The surface this binder covers consists of a helix, the loops at either end of it and some neighbouring strand and loop residues, with hydrophobic and charged side chains lying close together. It belongs to a GGDEF-domain diguanylate cyclase from Solirubrobacter, and the sequence shown may be just one domain of that protein. The binder is a 70-residue minibinder with two helices joined by a loop.

Target sequence: MNRRFVLPGPDVGRLLLDRLIAEGVRYGRDFALVRISVPLGTADAIAPLLSACLRDADVIVRWEADELLALLPATDRPGAERAAERLRECVDVKIAVGAAHWVGDTAYDLLARAEPKH

Starting binder: MARRERPPTRAELEAEMAEWREAFERVMRAVESGEDGGFVSSPEEQAAEAEFLRRQFERWMRELEADVER

Predicted structure:
Amino acid sequence: MNRRFVLPGPDVGRLLLDRLIAEGVRYGRDFALVRISVPLGTADAIAPLLSACLRDADVIVRWEADELLALLPATDRPGAERAAERLRECVDVKIAVGAAHWVGDTAYDLLARAEPKH
Amino acid sequence: MARRERPPTRAELEAEMAEWREAFERVMRAVESGEDGGFVSSPEEQAAEAEFLRRQFERWMRELEADVER
Repeated sequence: MNRRFVLPGPDVGRLLLDRLIAEGVRYGRDFALVRISVPLGTADAIAPLLSACLRDADVIVRWEADELLALLPATDRPGAERAAERLRECVDVKIAVGAAHWVGDTAYDLLARAEPKH
Repeated sequence: MARRERPPTRAELEAEMAEWREAFERVMRAVESGEDGGFVSSPEEQAAEAEFLRRQFERWMRELEADVER
């Protein structure tokens, strides 16, 4: 039986990001995020493929019409870099990937550091 | 910087859980009102998104309880 893939929207993504930041501040837990720019109109087809290359604890959401956001709990800088590399190789379609590991930053600063690059 | 080298106390756990319940309920209302990201979605997709969010909340509560029990 094929599982139906759920791709949450940006408000859910913001709650999850705020949760990760709050846990980082309160408990010193590491996490990272990855912004993924996909070709026009391909997000629904690509998101399940990318999700299959992530860990069960990782979450992928729709961030903008053609941009996905992956949240990586318990992930340090080398782990974030490996995840970004894996996502880039996970699909044959050209995607732009930007990763950032949280170092006490605000959500805005962290997202800016993860801007996808060609 | 060393952070959280000790497991949370029961009181700290309960306070953290209450904070998350409030935030979770706020976003759940946004999902149910159709304001989550401005995407048009079917009732089935809205229900699936809500269930996904509930499962995330339950998973985190379970993880917090496991931290205390270790």

All structures and binding outcomes here are computed predictions, and none has been measured in an experiment. Each round makes substitutions in the binder and is compared with the working design, the best one so far, which at first is the starting binder.

## Round 1

True or false: F52V/R59K/L64Y would cost the binder some of its predicted binding.

True, and the predicted loss is large. All three sites are in the binder's second helix. Phe52 rests against target Val59, Leu64 grazes target Arg19, and Arg59 has no lasting partner. The variant cannot be placed reliably on the target, so there are no new contacts to inspect. Valine may be too short to do the ring's job, but the other substitutions could share the blame.

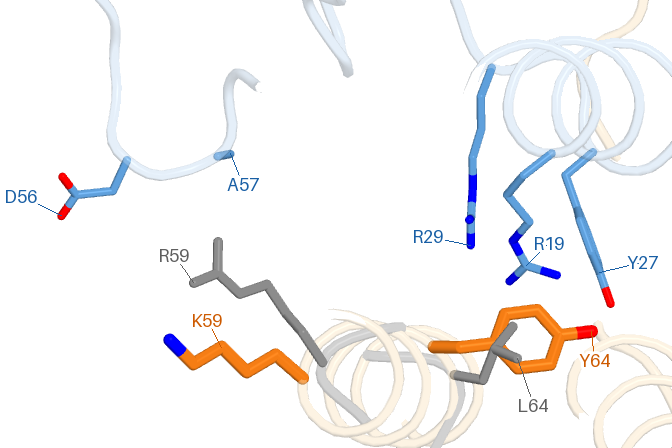
L64Y and R59K on the earlier pose near target Arg19, Tyr27 and Arg29, with old side chains gray, new ones orange and target residues blue. Each close-up shows one of several predicted models, with close polar atoms joined by dashes; the discussion ignores those that don't recur across predictions.

## Round 2

Is A2K worth making?

Not for binding, where no real change is expected. Ala2, in the binder's N-terminal loop, makes no consistent contact, and lysine only brushes target Val25. Binder Gln56 gains a hydrogen bond to target Arg19, without evident benefit. The working design keeps alanine.

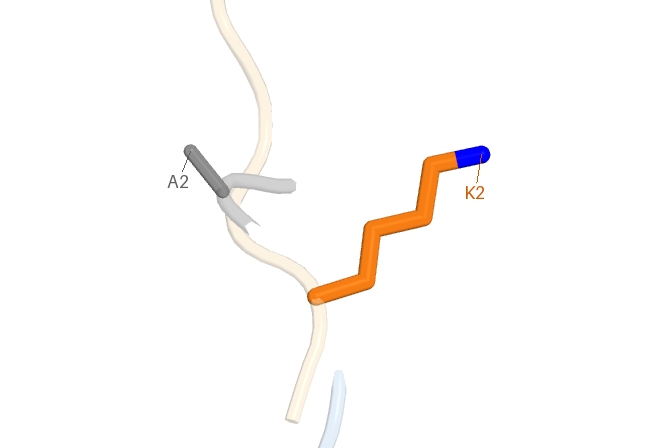
A2K, with no target residue close enough to draw.

## Round 3

Might R3F/W20N/G37L/R59K make this a weaker binder in the prediction?

Yes, a much weaker one is predicted, with no dependable binding position. The most substantial contact at stake is that of Trp20, in the binder's first helix, which lies on target Leu15, Asp18, Arg19 and Ala22. Asparagine cannot cover as much surface. The loop residues make only light contact, Arg3 with target Val25, Tyr27 and Gly28, and Gly37 with target Pro10, while Arg59 has no steady partner. No one substitution is isolated as the cause.

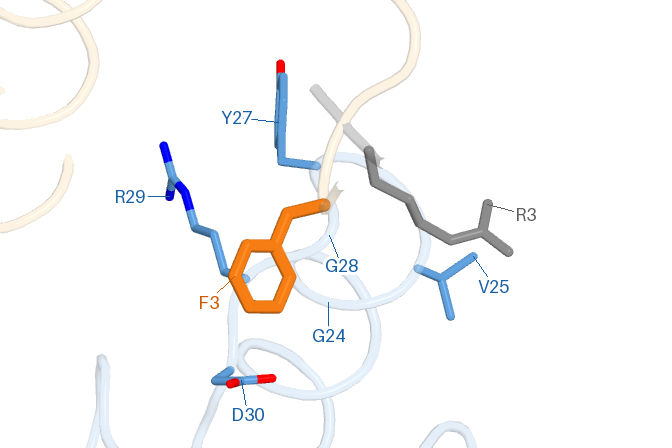
R3F on the earlier pose, near target Val25, Tyr27 and Gly28.

## Round 4

Suppose someone swapped in R3S/R4N/W20Q/L53V. Would that be an upgrade?

No, a large downgrade is predicted, and the model finds no convincing complex. Binder Arg3 and Arg4 contribute little contact to begin with. Trp20, however, gives up its broad ring, and Leu53, which leans on target Val12 from the second helix, becomes shorter. Thinner packing from both helices is a plausible explanation.

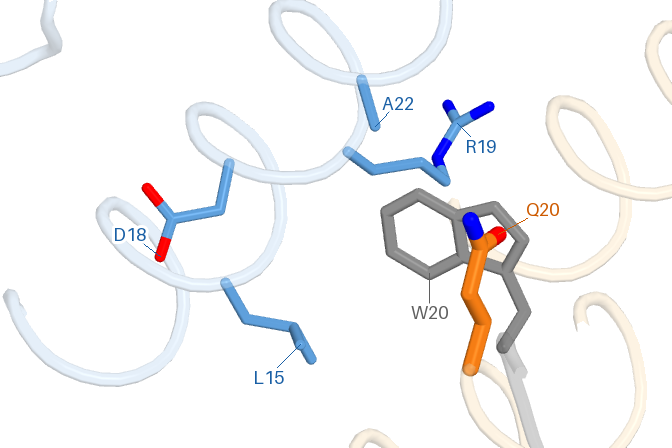
W20Q beside target Leu15, Asp18, Arg19 and Ala22.

## Round 5

Would you rate D36E as positive, negative or null for predicted affinity?

Strongly negative, most likely. Asp36, in the binder's connecting loop, skims target Gly9, Pro10, Asp11 and Val12, where the target helix begins. Glutamate keeps the charge and adds only a methylene group, yet the variant has no reliable placement. The light original contacts do not explain so large an effect.

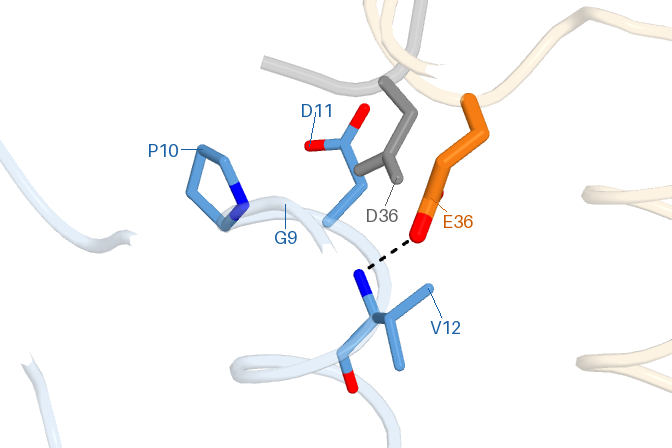
D36E beside target Gly9, Pro10, Asp11 and Val12.

## Round 6

True or false: R4Q/D36Y/D67L would lower the predicted binding.

True, predicted binding falls sharply and no trustworthy arrangement emerges. Neither binder Arg4 nor Asp67, late in the second helix, holds the target steadily. That casts suspicion on position 36, where a bulky ring replaces a small acid beside the start of the target helix, though this round cannot separate the three.

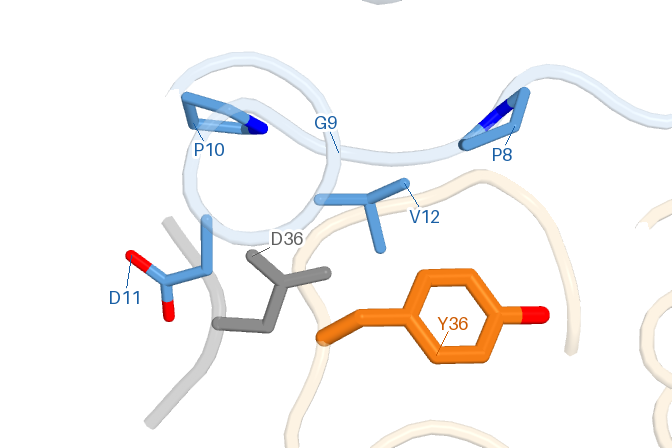
D36Y near target Pro8 through Val12.

## Round 7

What about D36Y alone: is it worth making?

Probably not, since binding is predicted to fall steeply. Again the binder cannot be positioned with confidence, so tyrosine is enough by itself to produce a loss like the last one. Exposed backbone NH groups at the start of a helix often welcome a carboxylate, and tyrosine may be a poor replacement for one.

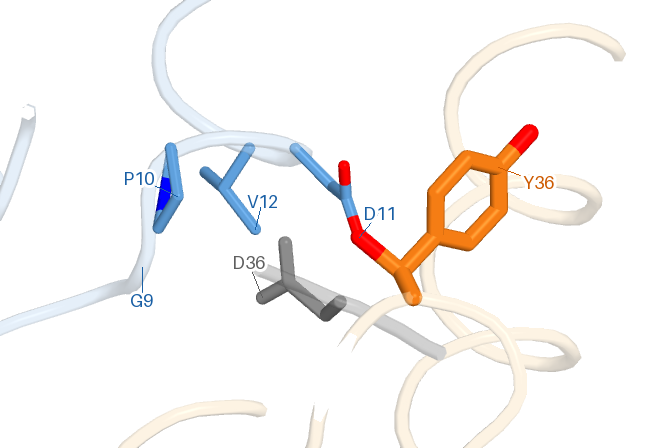
D36Y beside target Gly9, Pro10, Asp11 and Val12.

## Round 8

Could you tell whether A15Y/F52Y/W60D weakens the predicted binding?

It does, and the predicted weakening is severe, leaving no credible complex. Binder Ala15, in the first helix, has no regular partner, but Phe52 meets target Val59 and Trp60 lies over target Leu16 and Arg19. Tyrosine adds a hydroxyl to a hydrophobic contact, and aspartate trades a large ring for a short, charged group. Either could be costly.

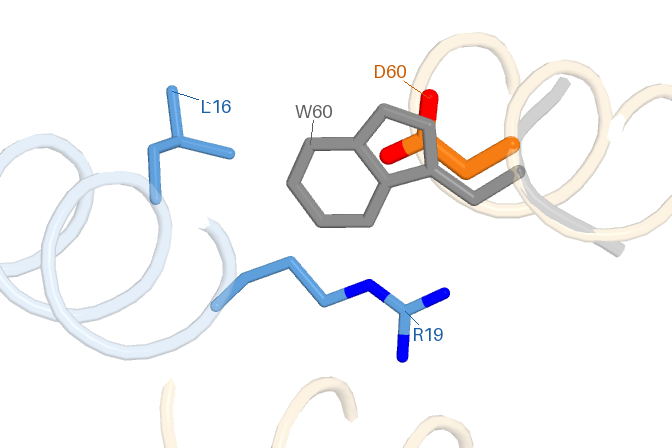
W60D on the earlier pose, beside target Leu16 and Arg19.

## Round 9

If someone swapped in W20E, would binding be expected to improve?

No, a large drop is expected, and the binding position becomes uncertain. This time position 20 changes alone. Glutamate removes the ring that covers target Leu15, Asp18, Arg19 and Ala22, and puts a negative charge near that aspartate. Lost packing and repulsion are both possible causes, and the nearby arginine apparently does not compensate.

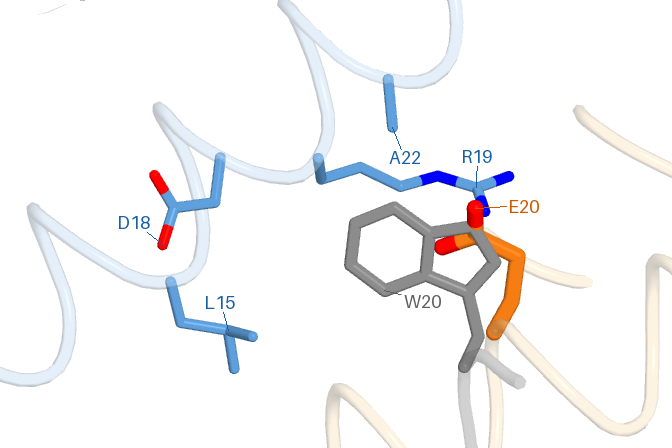
W20E on the earlier pose, beside target Leu15, Asp18, Arg19 and Ala22.

## Round 10

Is A23L/V27Y/R59N/W60D positive, negative or null for predicted affinity?

Very negative, most likely, with no well-defined complex. In the binder's first helix, Val27 fits against target Asp11, Val12 and Leu15, and Ala23 just reaches Leu15. Enlarging both may crowd that patch. Arg59 has no steady contact to lose, but Trp60 again gives up its ring, so crowding is only one candidate. The starting binder remains the working design.

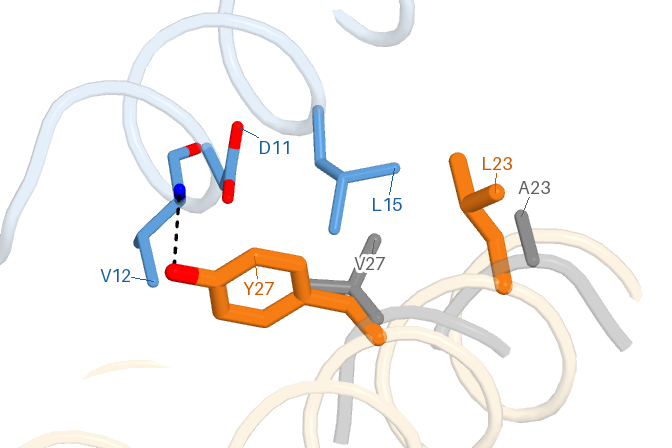
V27Y and A23L beside target Asp11, Val12 and Leu15.

## Round 11

True or false: F24Y/D36E/W60Y would cost the binder some predicted binding.

False; it is predicted to gain a great deal, and all three substitutions enter the working design. Where Asp36 only skimmed the target, Glu36 nestles against target Gly9 through Val12 and hydrogen bonds to the backbone of Gly9, Asp11 and Val12. This resembles a carboxylate capping the start of a helix, which may outweigh the like charge on Asp11.

At binder position 60, the contact shifts from target Leu16 and Arg19 to Arg19 and Glu23, a polar setting that suits tyrosine. Tyr24 brushes target Leu15 just as Phe24 did, and binder Phe52 gains contact with target Val12. Since D36E alone is predicted to be very harmful, the benefit of glutamate, if any, seems to depend on one or both tyrosines.

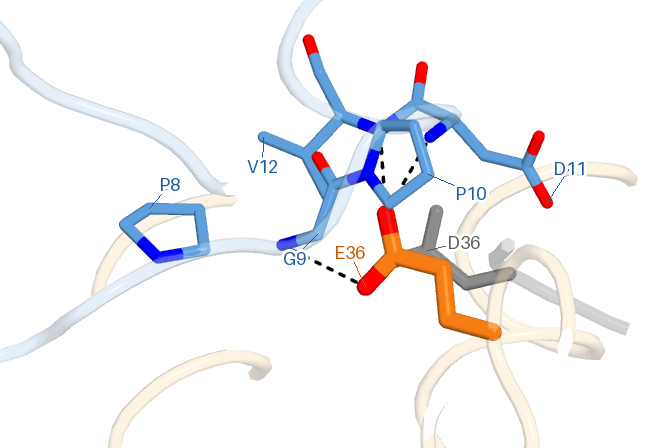
D36E near target Pro8 through Val12.

## Round 12

Is there anything to be gained from Y24F/E36A/Y60W?

Probably not: predicted binding drops heavily and the complex is no longer well defined. The original rings return at binder positions 24 and 60, and alanine cannot make Glu36's hydrogen bonds to the target backbone. The variant is simply the starting binder with Ala36, so it does not reveal which part of the previous gain matters most.

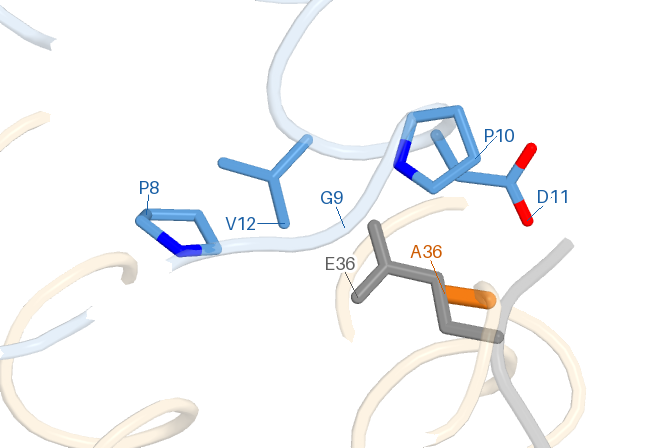
E36A on the earlier pose, near target Pro8 through Val12.

## Round 13

Would W20S make for a weaker binder, as modelled?

Not weaker; it is predicted to be plainly stronger, and serine joins the working design. Trp20 covers target Leu15, Asp18 and Arg19, whereas Ser20 hardly reaches Arg19. Elsewhere, binder Leu53 now meets target Leu15, and Tyr60 hydrogen bonds to target Arg26.

Removing the ring may let the second helix settle more closely. The earlier variants with asparagine, glutamine or glutamate here all lacked Tyr24, Glu36 and Tyr60, so the tryptophan may be dispensable only once those are present. Serine's small size could also matter.

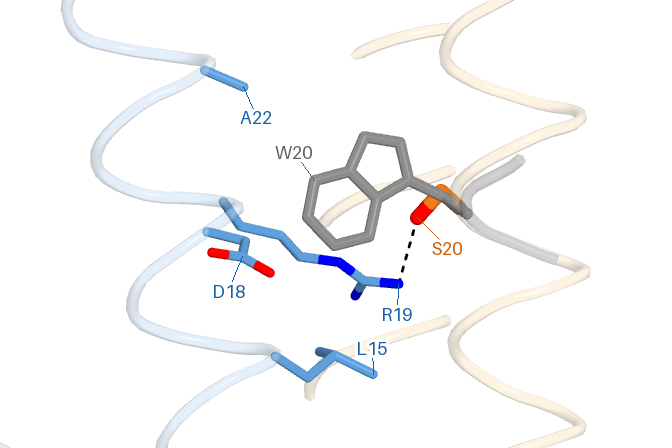
W20S beside target Leu15, Asp18, Arg19 and Ala22.

## Round 14

Suppose P8E/E36L/L53H/Y60E went in. Would that be an upgrade?

No, the prediction is a major downgrade, with no secure placement. Every site is in use. Binder Pro8, in the N-terminal loop, rests on target Arg26, and Leu53 on target Val12 and Leu15. Leucine at 36 cannot reproduce the glutamate's hydrogen bonds, and glutamate at 60 lacks the ring that lies along target Arg19 and Glu23, bringing a like charge toward the latter. The damage may well be cumulative.

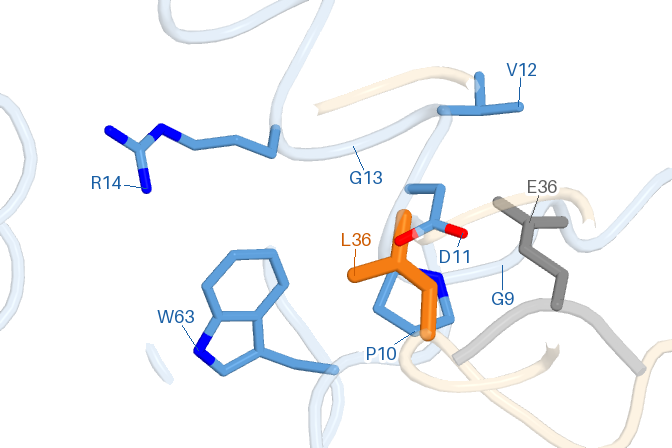
E36L on the earlier pose, near target Gly9 through Arg14 and Trp63.

## Round 15

How would you rate M1V/A47R/A48L/F57H for predicted affinity: positive, negative or null?

Clearly positive, most likely, and all four are carried forward. Met1 only grazes target Asp30, but Val1 sits on target Val25 and forms a backbone hydrogen bond with target Gly104. In the second helix, Leu48 reaches target Arg4, where alanine merely brushed target Val6. His57 hydrogen bonds to target Arg19, which phenylalanine's ring could not do. Position 47 makes no steady contact before or after.

The binder's own Arg4 also gains a backbone hydrogen bond to target Val25, while Glu63 and Leu64 settle on target Tyr27 and Arg26 respectively. Leu53 loses target Leu15. A broader grip at the edges of the site may explain the gain, but the credit belongs to the set.

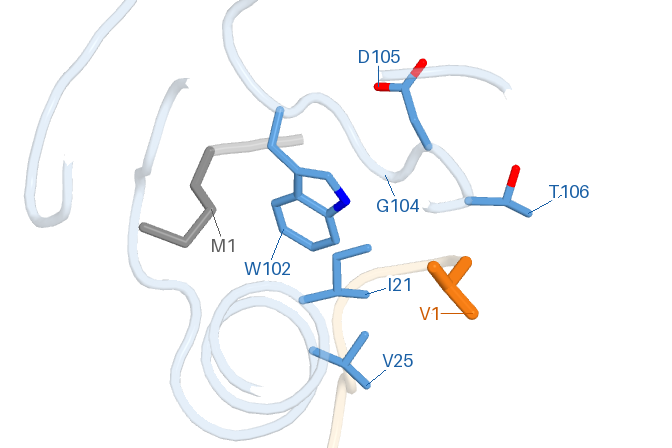
M1V, with the old binder laid onto the new pose, near target Ile21, Val25, Trp102 and Gly104.

## Round 16

True or false: R62A would reduce predicted binding.

False; predicted binding is retained at about the same level. Binder position 62, in the second helix, has no lasting target contact as either arginine or alanine, which probably explains the tolerance. The working design keeps arginine.

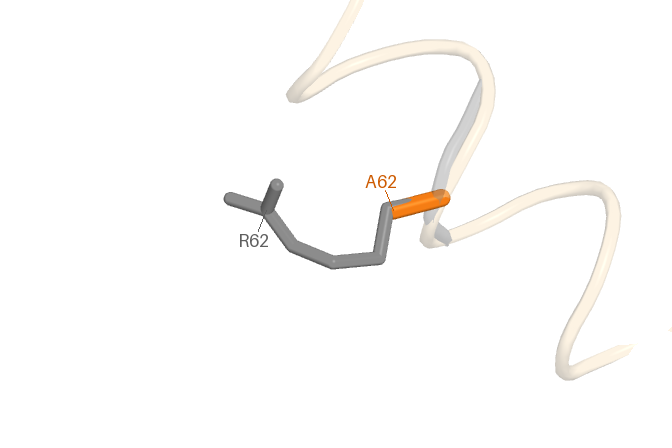
R62A, with no target residue near enough to show.

## Round 17

Would Y24S/E36K/F39H/Y60L be worth trying?

Probably not, as a large fall in binding is predicted, with no reliable complex. Lysine might seem a good partner for target Asp11, but it cannot accept hydrogen bonds from backbone NH groups as Glu36 can. Leu60 cannot keep tyrosine's hydrogen bond to target Arg26. Binder Phe39, a loop residue lying against target Pro10, Arg62 and Glu64, becomes more polar, and Ser24 gives up a ring that lightly meets target Leu15 and Arg19. Their separate costs are unknown.

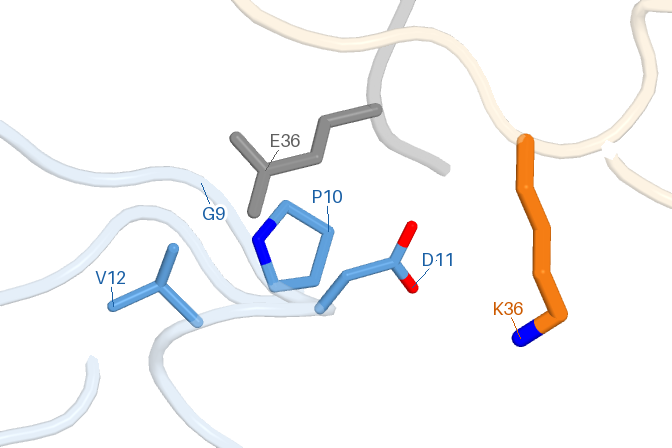
E36K on the earlier pose, beside target Gly9, Pro10, Asp11 and Val12.

## Round 18

Might V1T/P8T/E49F/H57Q leave the binder weaker in the model?

Yes, it is predicted to be far weaker, and it shifts on the target. Thr1 meets target Val103 in place of Val25 and loses the backbone bond to Gly104, while Thr8 lets go of target Arg26. Glu49, in the second helix, lies against target Pro8 and Val12 and hydrogen bonds to the Gly9 backbone. Phe49 keeps that packing and adds target Val6, but gives up the bond. Gln57 preserves the hydrogen bond to target Arg19.

Binder Arg4 also loses its backbone bond to target Val25, and Glu36 and Phe39 both leave target Pro10. Binder Glu45 gains contact with target Arg4, and Arg59 forms a salt bridge with target Glu23 while approaching the like-charged Arg29. These additions apparently cannot replace the lost anchors.

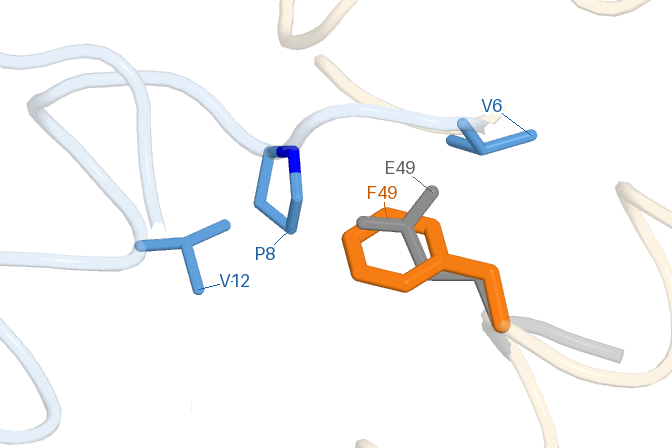
E49F, with the old binder laid onto the new pose, beside target Val6, Pro8 and Val12.

## Round 19

Suppose A2K were swapped into the present working design. Would it be an upgrade?

No, the prediction is more of a wash, as in round 2. Ala2 now brushes target Val25, whereas lysine finds no steady partner. Binder Glu44 picks up contact with target Arg4, to no clear advantage. Alanine stays.

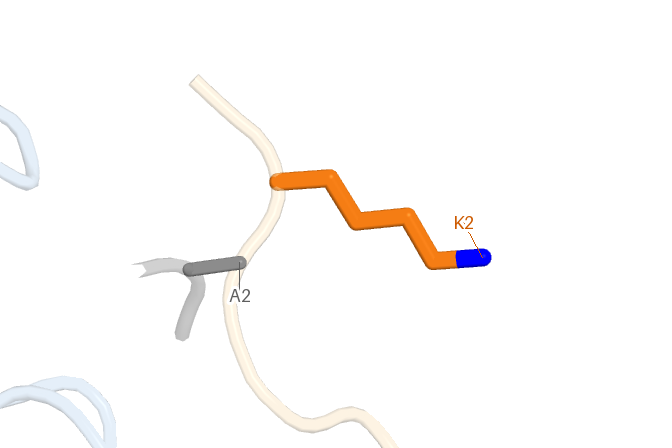
A2K, with the old binder laid onto the new pose and no target residue close enough to draw.

## What the predictions favor

The best design is the one from round 15, carrying M1V/W20S/F24Y/D36E/A47R/A48L/F57H/W60Y. It is predicted to bind far better than the starting binder, and its interface is modelled with confidence.

Final binder: VARRERPPTRAELEAEMAESREAYERVMRAVESGEEGGFVSSPEEQRLEAEFLRRQHERYMRELEADVER

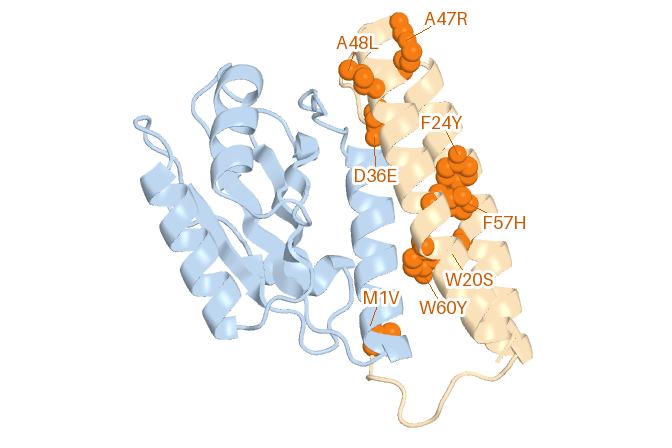
The whole final complex, with the target pale blue, the binder pale orange and the side chains that differ from the start as orange spheres.

At the start of the target helix, the predictions favor binder side chains that hydrogen bond to backbone: Glu36, in company with Tyr24 and Tyr60, and Glu49. Beside them, the best design keeps hydrophobic cover. Val27, Phe52 and Leu53 gather around target Val12, Phe52 also reaches target Pro8, Leu16 and Val59, and Phe39 lies against target Pro10, Arg62 and Glu64.

Farther along the helix, side chains that combine packing with hydrogen bonding are favored. Binder Tyr60 lies on target Arg19 and Glu23 and bonds to Arg26, His57 bonds to Arg19, and a small serine is preferred to tryptophan at position 20 in this setting. Binder Glu16, Glu44 and Glu63 form salt bridges with target Arg26, Arg4 and Arg29 respectively. At the edges, binder Val1 and Arg4 make backbone bonds to target Gly104 and Val25, Pro8 rests on target Arg26, and Leu48 on target Arg4.

The predictions argue against tyrosine at binder position 36, and against glutamate at either 20 or 36 as a lone change to the starting binder. Variants that put alanine, leucine or lysine at 36, remove the ring at 60, enlarge Val27 or replace Phe52, Leu53 or Glu49 also fare badly, though always alongside other changes. The substitutions tried at positions 2 and 62 make little predicted difference.